# Side-chain swaps in a minibinder for a nuclear transport factor 2 family protein

The target was a nuclear transport factor 2 family protein from Chloroflexota.

Target sequence: MTEEKQPGMAVVEQLMDAFMALDLEAALGCFTDDAVVYDPHYPVPRMEGKEAIRQGFAWGIGNMEKPGFTVRHLWTDGESGAVEVDTNHVFKGGMTLEFEQVFVFETKDGKLTRLQSYVPYAPGGIGGFMAKATRWSWKLKGKA

Starting minibinder: MEVKILGYRFRFEDKEAYEVVKKAYDKIKDTGDLQAAWNLVNAVIAAVHANSLEVLKALIDAL

Backbone model:
Amino acid sequence: MTEEKQPGMAVVEQLMDAFMALDLEAALGCFTDDAVVYDPHYPVPRMEGKEAIRQGFAWGIGNMEKPGFTVRHLWTDGESGAVEVDTNHVFKGGMTLEFEQVFVFETKDGKLTRLQSYVPYAPGGIGGFMAKATRWSWKLKGKA
Amino acid sequence: MEVKILGYRFRFEDKEAYEVVKKAYDKIKDTGDLQAAWNLVNAVIAAVHANSLEVLKALIDAL
């Protein structure tokens, strides 16, 4: 017997497929009207509502030739979850960008209400400052 | 031709774009300034979306 795919898994896969097909309207169709997308790579990192998401995604795919997501692992309770992704985008100018990220997602009635990107490194705030100070201390002591 | 910054791998076919980014990264890679490296990552990402070497140069000059 084949297990039915859970709604959260289905819509996240649908979204990645839409992105890889460069299909903006299909990608937007994965979201509720009041959904929130957060991705620090975007000019407006917190996109609240479908029109903000449209503007961001249009920018995001606008110069892509071959967007690429490869799912490594997906964890879900059916409506919420996380997906670990190897990202490999090829841009129209010939540049390739590769990195790893995690998307945390929440859904309602089979559509995304939240999509949160966690990326390889995004330093800032007091934590970033403290790490820098420690590194300089280690260089002075010959540890780095 | 590639430059790896903070877990991001940028592979270039345009030699001039590569050299601009590599020169910028070489100036900061041994400083431990992770914010500068993050700012460079975002500058490259923004420039590739603009498909513009001139945007790349301008953003890097502003860093």

Every structure and change in binding described here was predicted, not measured.

## The second strand and second helix

The first mutant carried R11G, in the binder's second strand. R11 had made a backbone-to-backbone hydrogen bond with target T96 and a salt bridge with target E98. The predicted verdict was a roughly equivalent binder, so the starting design remained the parent sequence, the best so far and the basis for the next swap. Glycine lost the salt bridge but kept the backbone pairing, which suggests that the main chain did the useful work here.

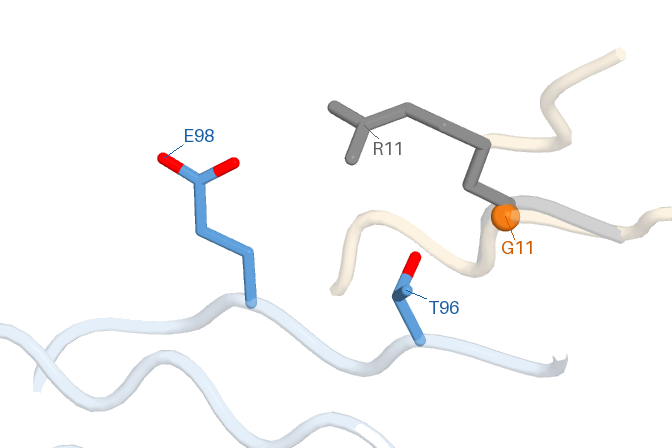
R11G beside target T96 and E98, with the old side chain in gray, the new one in orange and target residues in blue. Each close-up shows one of several predicted models, with close polar atoms joined by dashes; the text goes by what most predictions agree on, which may be fewer bonds.

A46R changed an alanine in the binder's second helix that had no lasting contact with the target. Relative to the parent sequence, the swap was predicted to favor complex formation, and it was carried forward. Arginine lay against target P43, its long side chain probably reaching a surface that alanine could not.

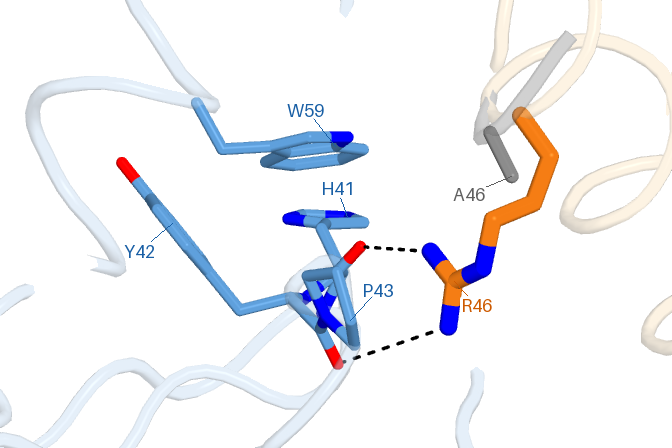
A46R with target H41, Y42, P43 and W59.

Y8F removed the hydroxyl from a strand tyrosine that hydrogen-bonded to target H41 and nestled against H41, L97 and F99. Carrying it, the binder formed a weaker predicted interaction than the parent sequence did, and the swap was dropped. Phenylalanine kept those neighbors and added target V119, but the hydrogen bond vanished, and binder W38 lost touch with target V119 and Y121. The hydroxyl may have helped set how the binder sat.

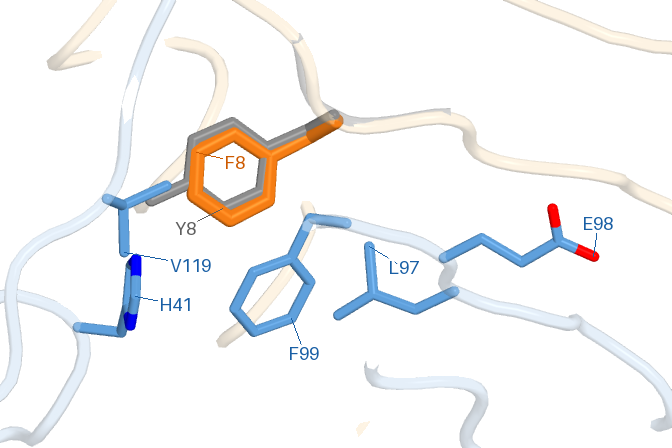
Y8F with target H41, L97, F99 and V119, the old binder overlaid on the new pose.

## Along the strand and its flanking loops

L6F replaced a binder loop leucine that rested against target Y121. Predicted binding moved downward, so leucine stayed. The ring touched both Y121 and A122 on the target, and these contacts do not explain the loss.

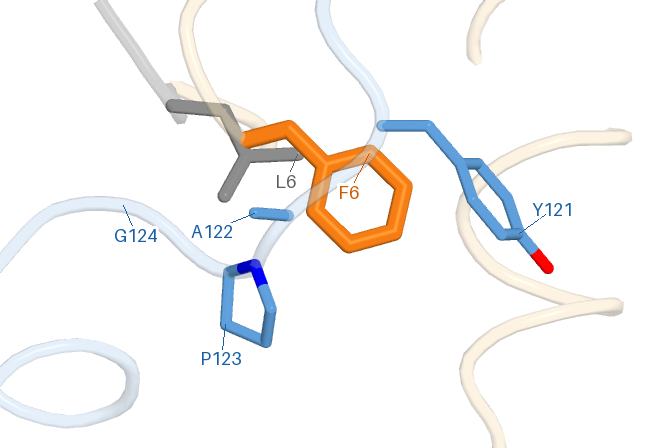
L6F near target Y121, A122, P123 and G124.

In the loop beyond the strand, E13L replaced a glutamate lying against target G94. This mutant was predicted to bind about as effectively as the parent sequence and was not kept. Leucine met the same glycine, so the contact apparently did not depend on charge.

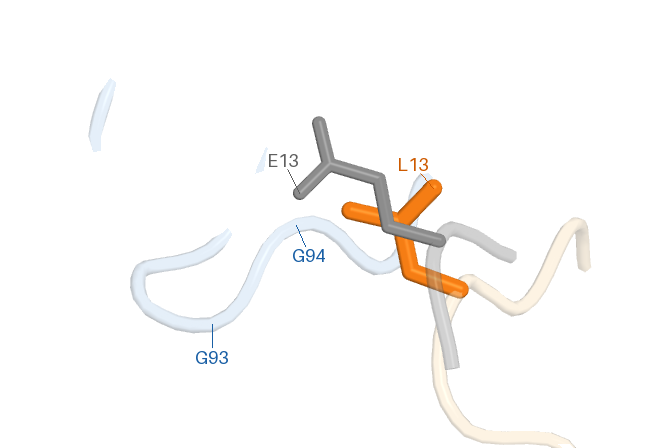
E13L next to target G93 and G94.

F10V shrank a binder strand residue that touched target M95 and L97. The computed verdict was an essentially equivalent binder, and F10 stayed. Valine held on to M95 but no longer reached L97. A smaller hydrophobic residue well suited to strands seems to have been enough.

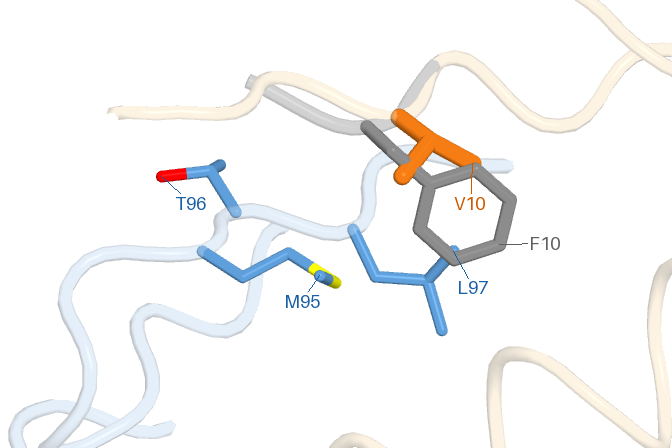
F10V across from target M95, T96 and L97.

## The helix face and the neighboring strand

H49K replaced a helix histidine that hydrogen-bonded to the backbone of target W59 and sat against W59, G60 and F91. The swap was predicted to disfavor complex formation relative to the parent sequence, and it was set aside. Lysine kept those contacts and even added hydrogen bonds to the backbones of target G60 and G62. Perhaps a flat ring suited these aromatic neighbors better than a flexible, charged chain that is costly to remove from water.

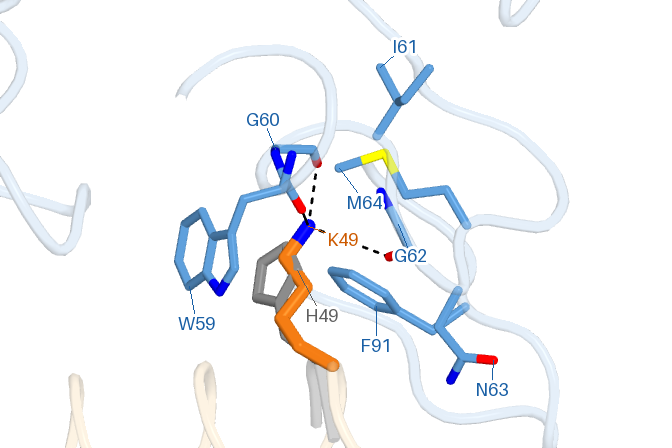
H49K among target W59, G60, G62, N63 and F91.

At the helix's other end, L34M altered a leucine that leaned on target Y121. With methionine there, the modelled interaction roughly matched that of the parent sequence, which was retained. The new side chain also met Y121, as might be expected when one medium-sized hydrophobic residue stands in for another.

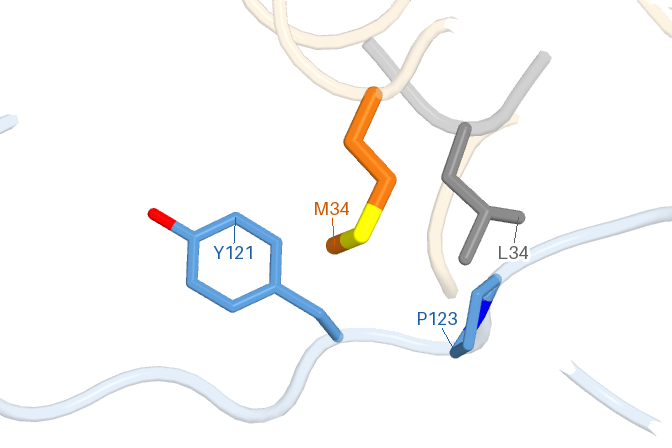
L34M with target Y121 and P123.

The next mutant combined Y8K, E13L, Q35E and V48L. Binder Y8 had hydrogen-bonded to target H41 and touched L97 and F99, while binder E13 met target G94. On the binder's helix, Q35 grazed target P123 and G124, and V48 contacted target F91 and M95, with a backbone hydrogen bond to N63. Predicted binding fell steeply, and none of these swaps was kept.

K8, L13 and L48 retained their predecessors' contacts, while E35 had no consistent partner. Elsewhere, binder W38 lost target V119 and Y121, and binder F10 lost target M95, although binder K29 and I45 gained contacts with target G125 and W59, respectively. Placing a charged lysine among hydrophobic residues is one plausible cause, and extra bulk at binder position 48 is another. E13L had been neutral alone, but the other swaps' effects cannot be separated.

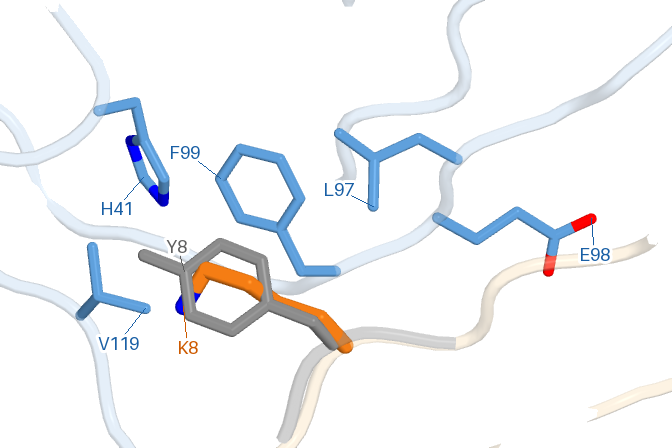
Y8K with target H41, L97, F99 and V119, the old binder superimposed on the new pose.

## Around the helix and the loop that follows it

H49T put a short, branched residue in place of the binder histidine that touched target W59, G60 and F91. As a variant of the parent sequence, it was a weaker predicted binder, so H49 stayed. Threonine touched only W59 and lost the hydrogen bond to its backbone. Together with the lysine result, this suggests that histidine offered a mix of shape and hydrogen bonding that neither replacement could supply.

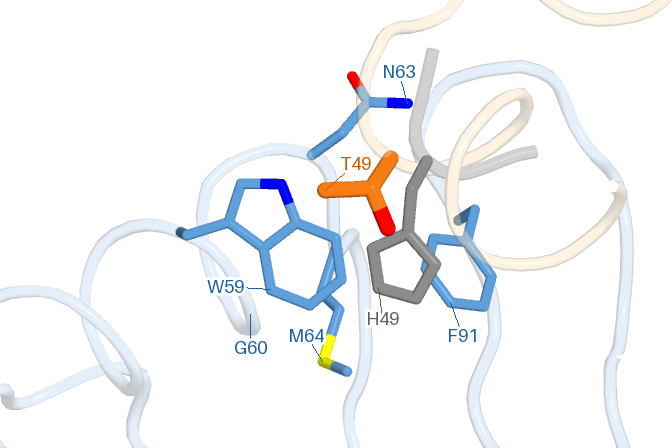
H49T with target W59, G60, N63, M64 and F91.

N51L changed a binder loop asparagine that only brushed target N63 and G93. The prediction came back as a comparable binder, and the swap was not adopted. Leucine settled against target N63 and K92. Binder H49 gained hydrogen bonds to target G60 and N63, while binder V48 lost its own to N63, so the rearrangement may have been an even trade.

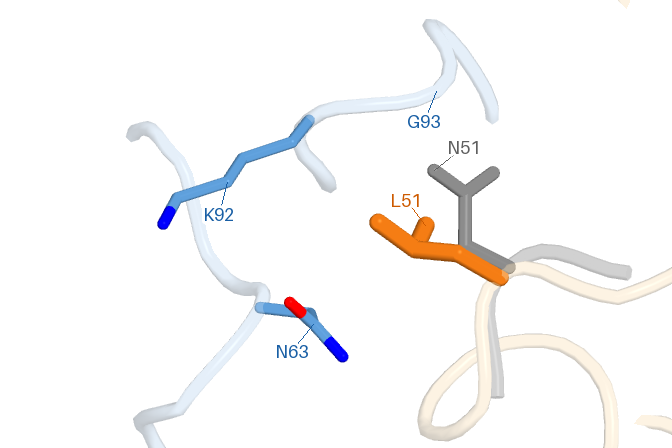
N51L beside target N63, K92 and G93.

In the middle of the binder's helix, N42S shortened an asparagine in faint contact with target P40 and H41. It was predicted to leave complex formation largely unaffected, and the parent sequence stood. Serine made no persistent contact, which suggests that asparagine had contributed little.

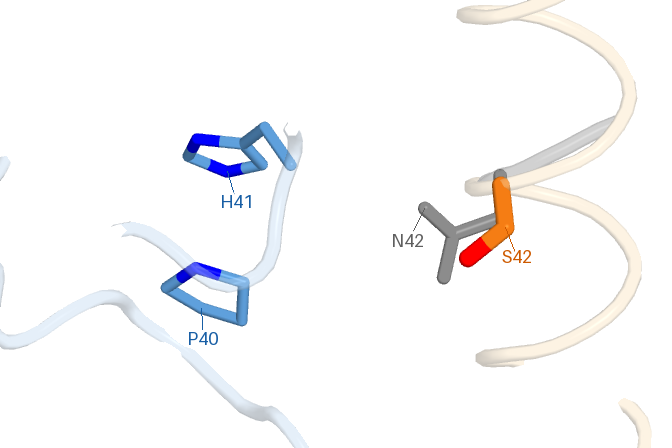
N42S near target P40 and H41.

V48A trimmed the helix valine that sat against target F91 and M95 and made a backbone hydrogen bond to N63. Carrying alanine, the binder formed a stronger predicted interaction than the parent sequence, and V48A joined A46R. Alanine still touched F91 and M95, although the hydrogen bond was absent from this model. No new contact accounts for the gain, but alanine favors helices more than valine does and may have fitted the space more comfortably.

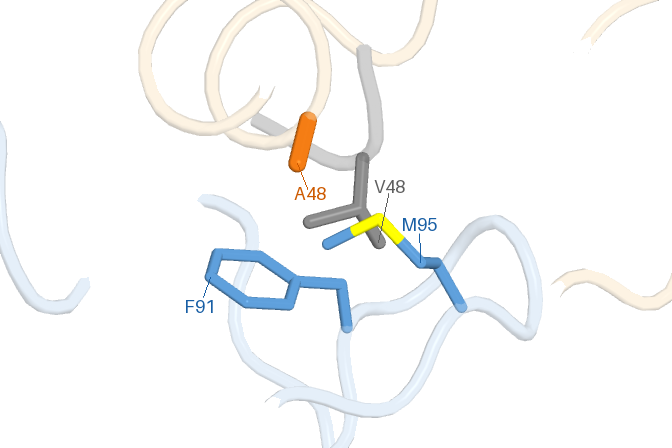
V48A against target F91 and M95.

## Across the strand and the middle of the helix

R11G, T31S, D33N and N42M arrived together. Binder R11 had paired with target T96 and formed a salt bridge with E98, binder loop residues T31 and D33 had no regular target partners, and binder N42 skimmed target P40 and H41. Predicted binding moved upward, and all four swaps entered the parent sequence.

G11 kept the backbone pairing, S31 and N33 stayed out of steady contact, and M42 rested on target H41. Target M95 also gained a contact with binder V44 while losing one with binder F10. Methionine's added reach is a tempting explanation, especially as R11G had been neutral alone, but no single swap can be credited.

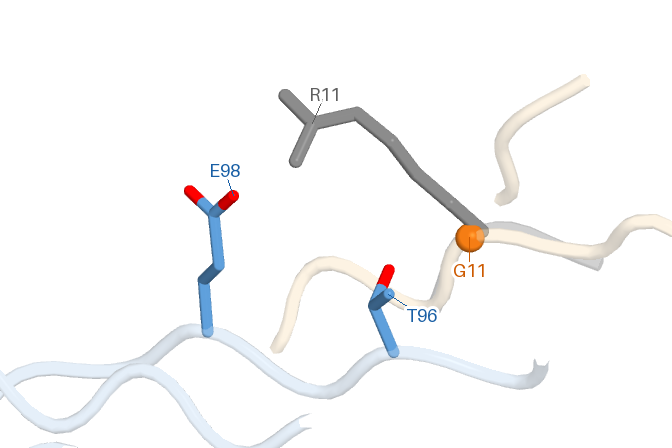
R11G, from the combined mutant, with target T96 and E98.

Another mutant brought together R9D, V44M, I45D and N51Q. Binder R9 had engaged target E98 through backbone pairing, close contact and a salt bridge. Binder V44 touched target M95, binder I45 lay against target H41 and L97, and binder N51 grazed target N63 and G93. This variant was predicted to be a far weaker binder than the parent sequence and was discarded.

It could not be placed reliably on the target, so its contacts are unknown. On chemical grounds, D9 might repel target E98, and D45 would put a charge where a hydrophobic side chain had sat. Neither swap was tested alone.

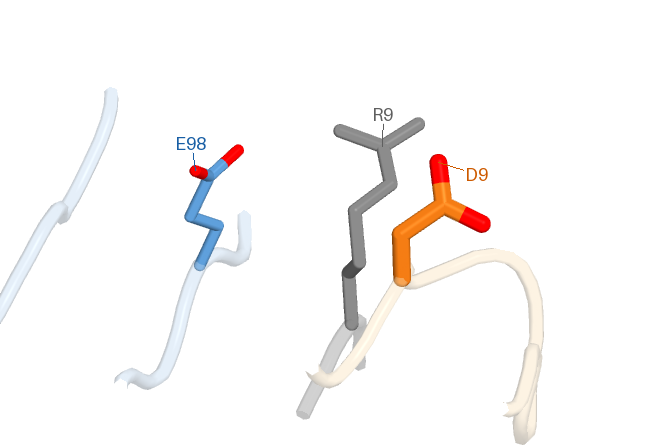
R9D opposite target E98, with the mutant laid onto the earlier design's pose.

M42Q exchanged the helix methionine resting on target H41 for a polar residue of similar length. The predicted verdict was a roughly equivalent binder, so M42 remained. Glutamine instead hydrogen-bonded to the backbone of target P40. One kind of contact may have replaced the other, and methionine itself was apparently not essential.

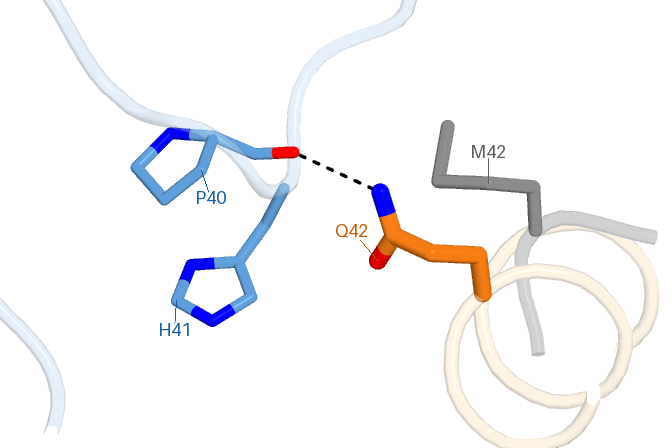
M42Q beside target P40 and H41.

## What this target wants from a binder

The best design carried R11G, T31S, D33N, N42M, A46R and V48A. It had a confidently modelled interface and was predicted to bind far better than the starting minibinder.

Final sequence: MEVKILGYRFGFEDKEAYEVVKKAYDKIKDSGNLQAAWNLVMAVIRAAHANSLEVLKALIDAL

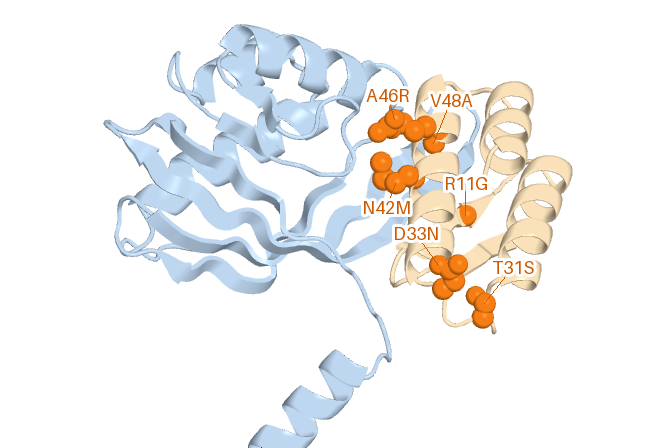
The whole final complex, with the target in pale blue, the binder in pale orange and side chains that differ from the start as orange spheres.

The predictions favored a binder strand that paired through positions 9 and 11 with the backbones of target E98 and T96. Position 11 needed no side chain for this. Tyrosine was preferred at binder position 8, offering a ring to target L97 and F99 and a hydroxyl to H41. Binder R9 complemented target E98 in charge, though it was never changed alone.

Along the binder's helix, the predictions favored histidine at 49, a small alanine at 48 against target F91 and M95, and a long arginine at 46. In the final model, that arginine touched target W59 and hydrogen-bonded to the backbone of target Y42, so its earlier contact with P43 was not its only option. Methionine or glutamine served at binder position 42. Binder W38, V44 and I45 supplied hydrophobic contacts whose individual worth went untested, while positions 10, 13, 34 and 51 tolerated the single swaps tried.

The predictions argued against phenylalanine at binder position 6 or 8 and against lysine or threonine at 49. Less certainly, because the evidence came from combined swaps, they also argued against charges at 8 or 45 and an acidic residue facing target E98. Extra contacts alone were a poor guide, and side chains whose size and chemistry suited their neighbors appeared to matter more.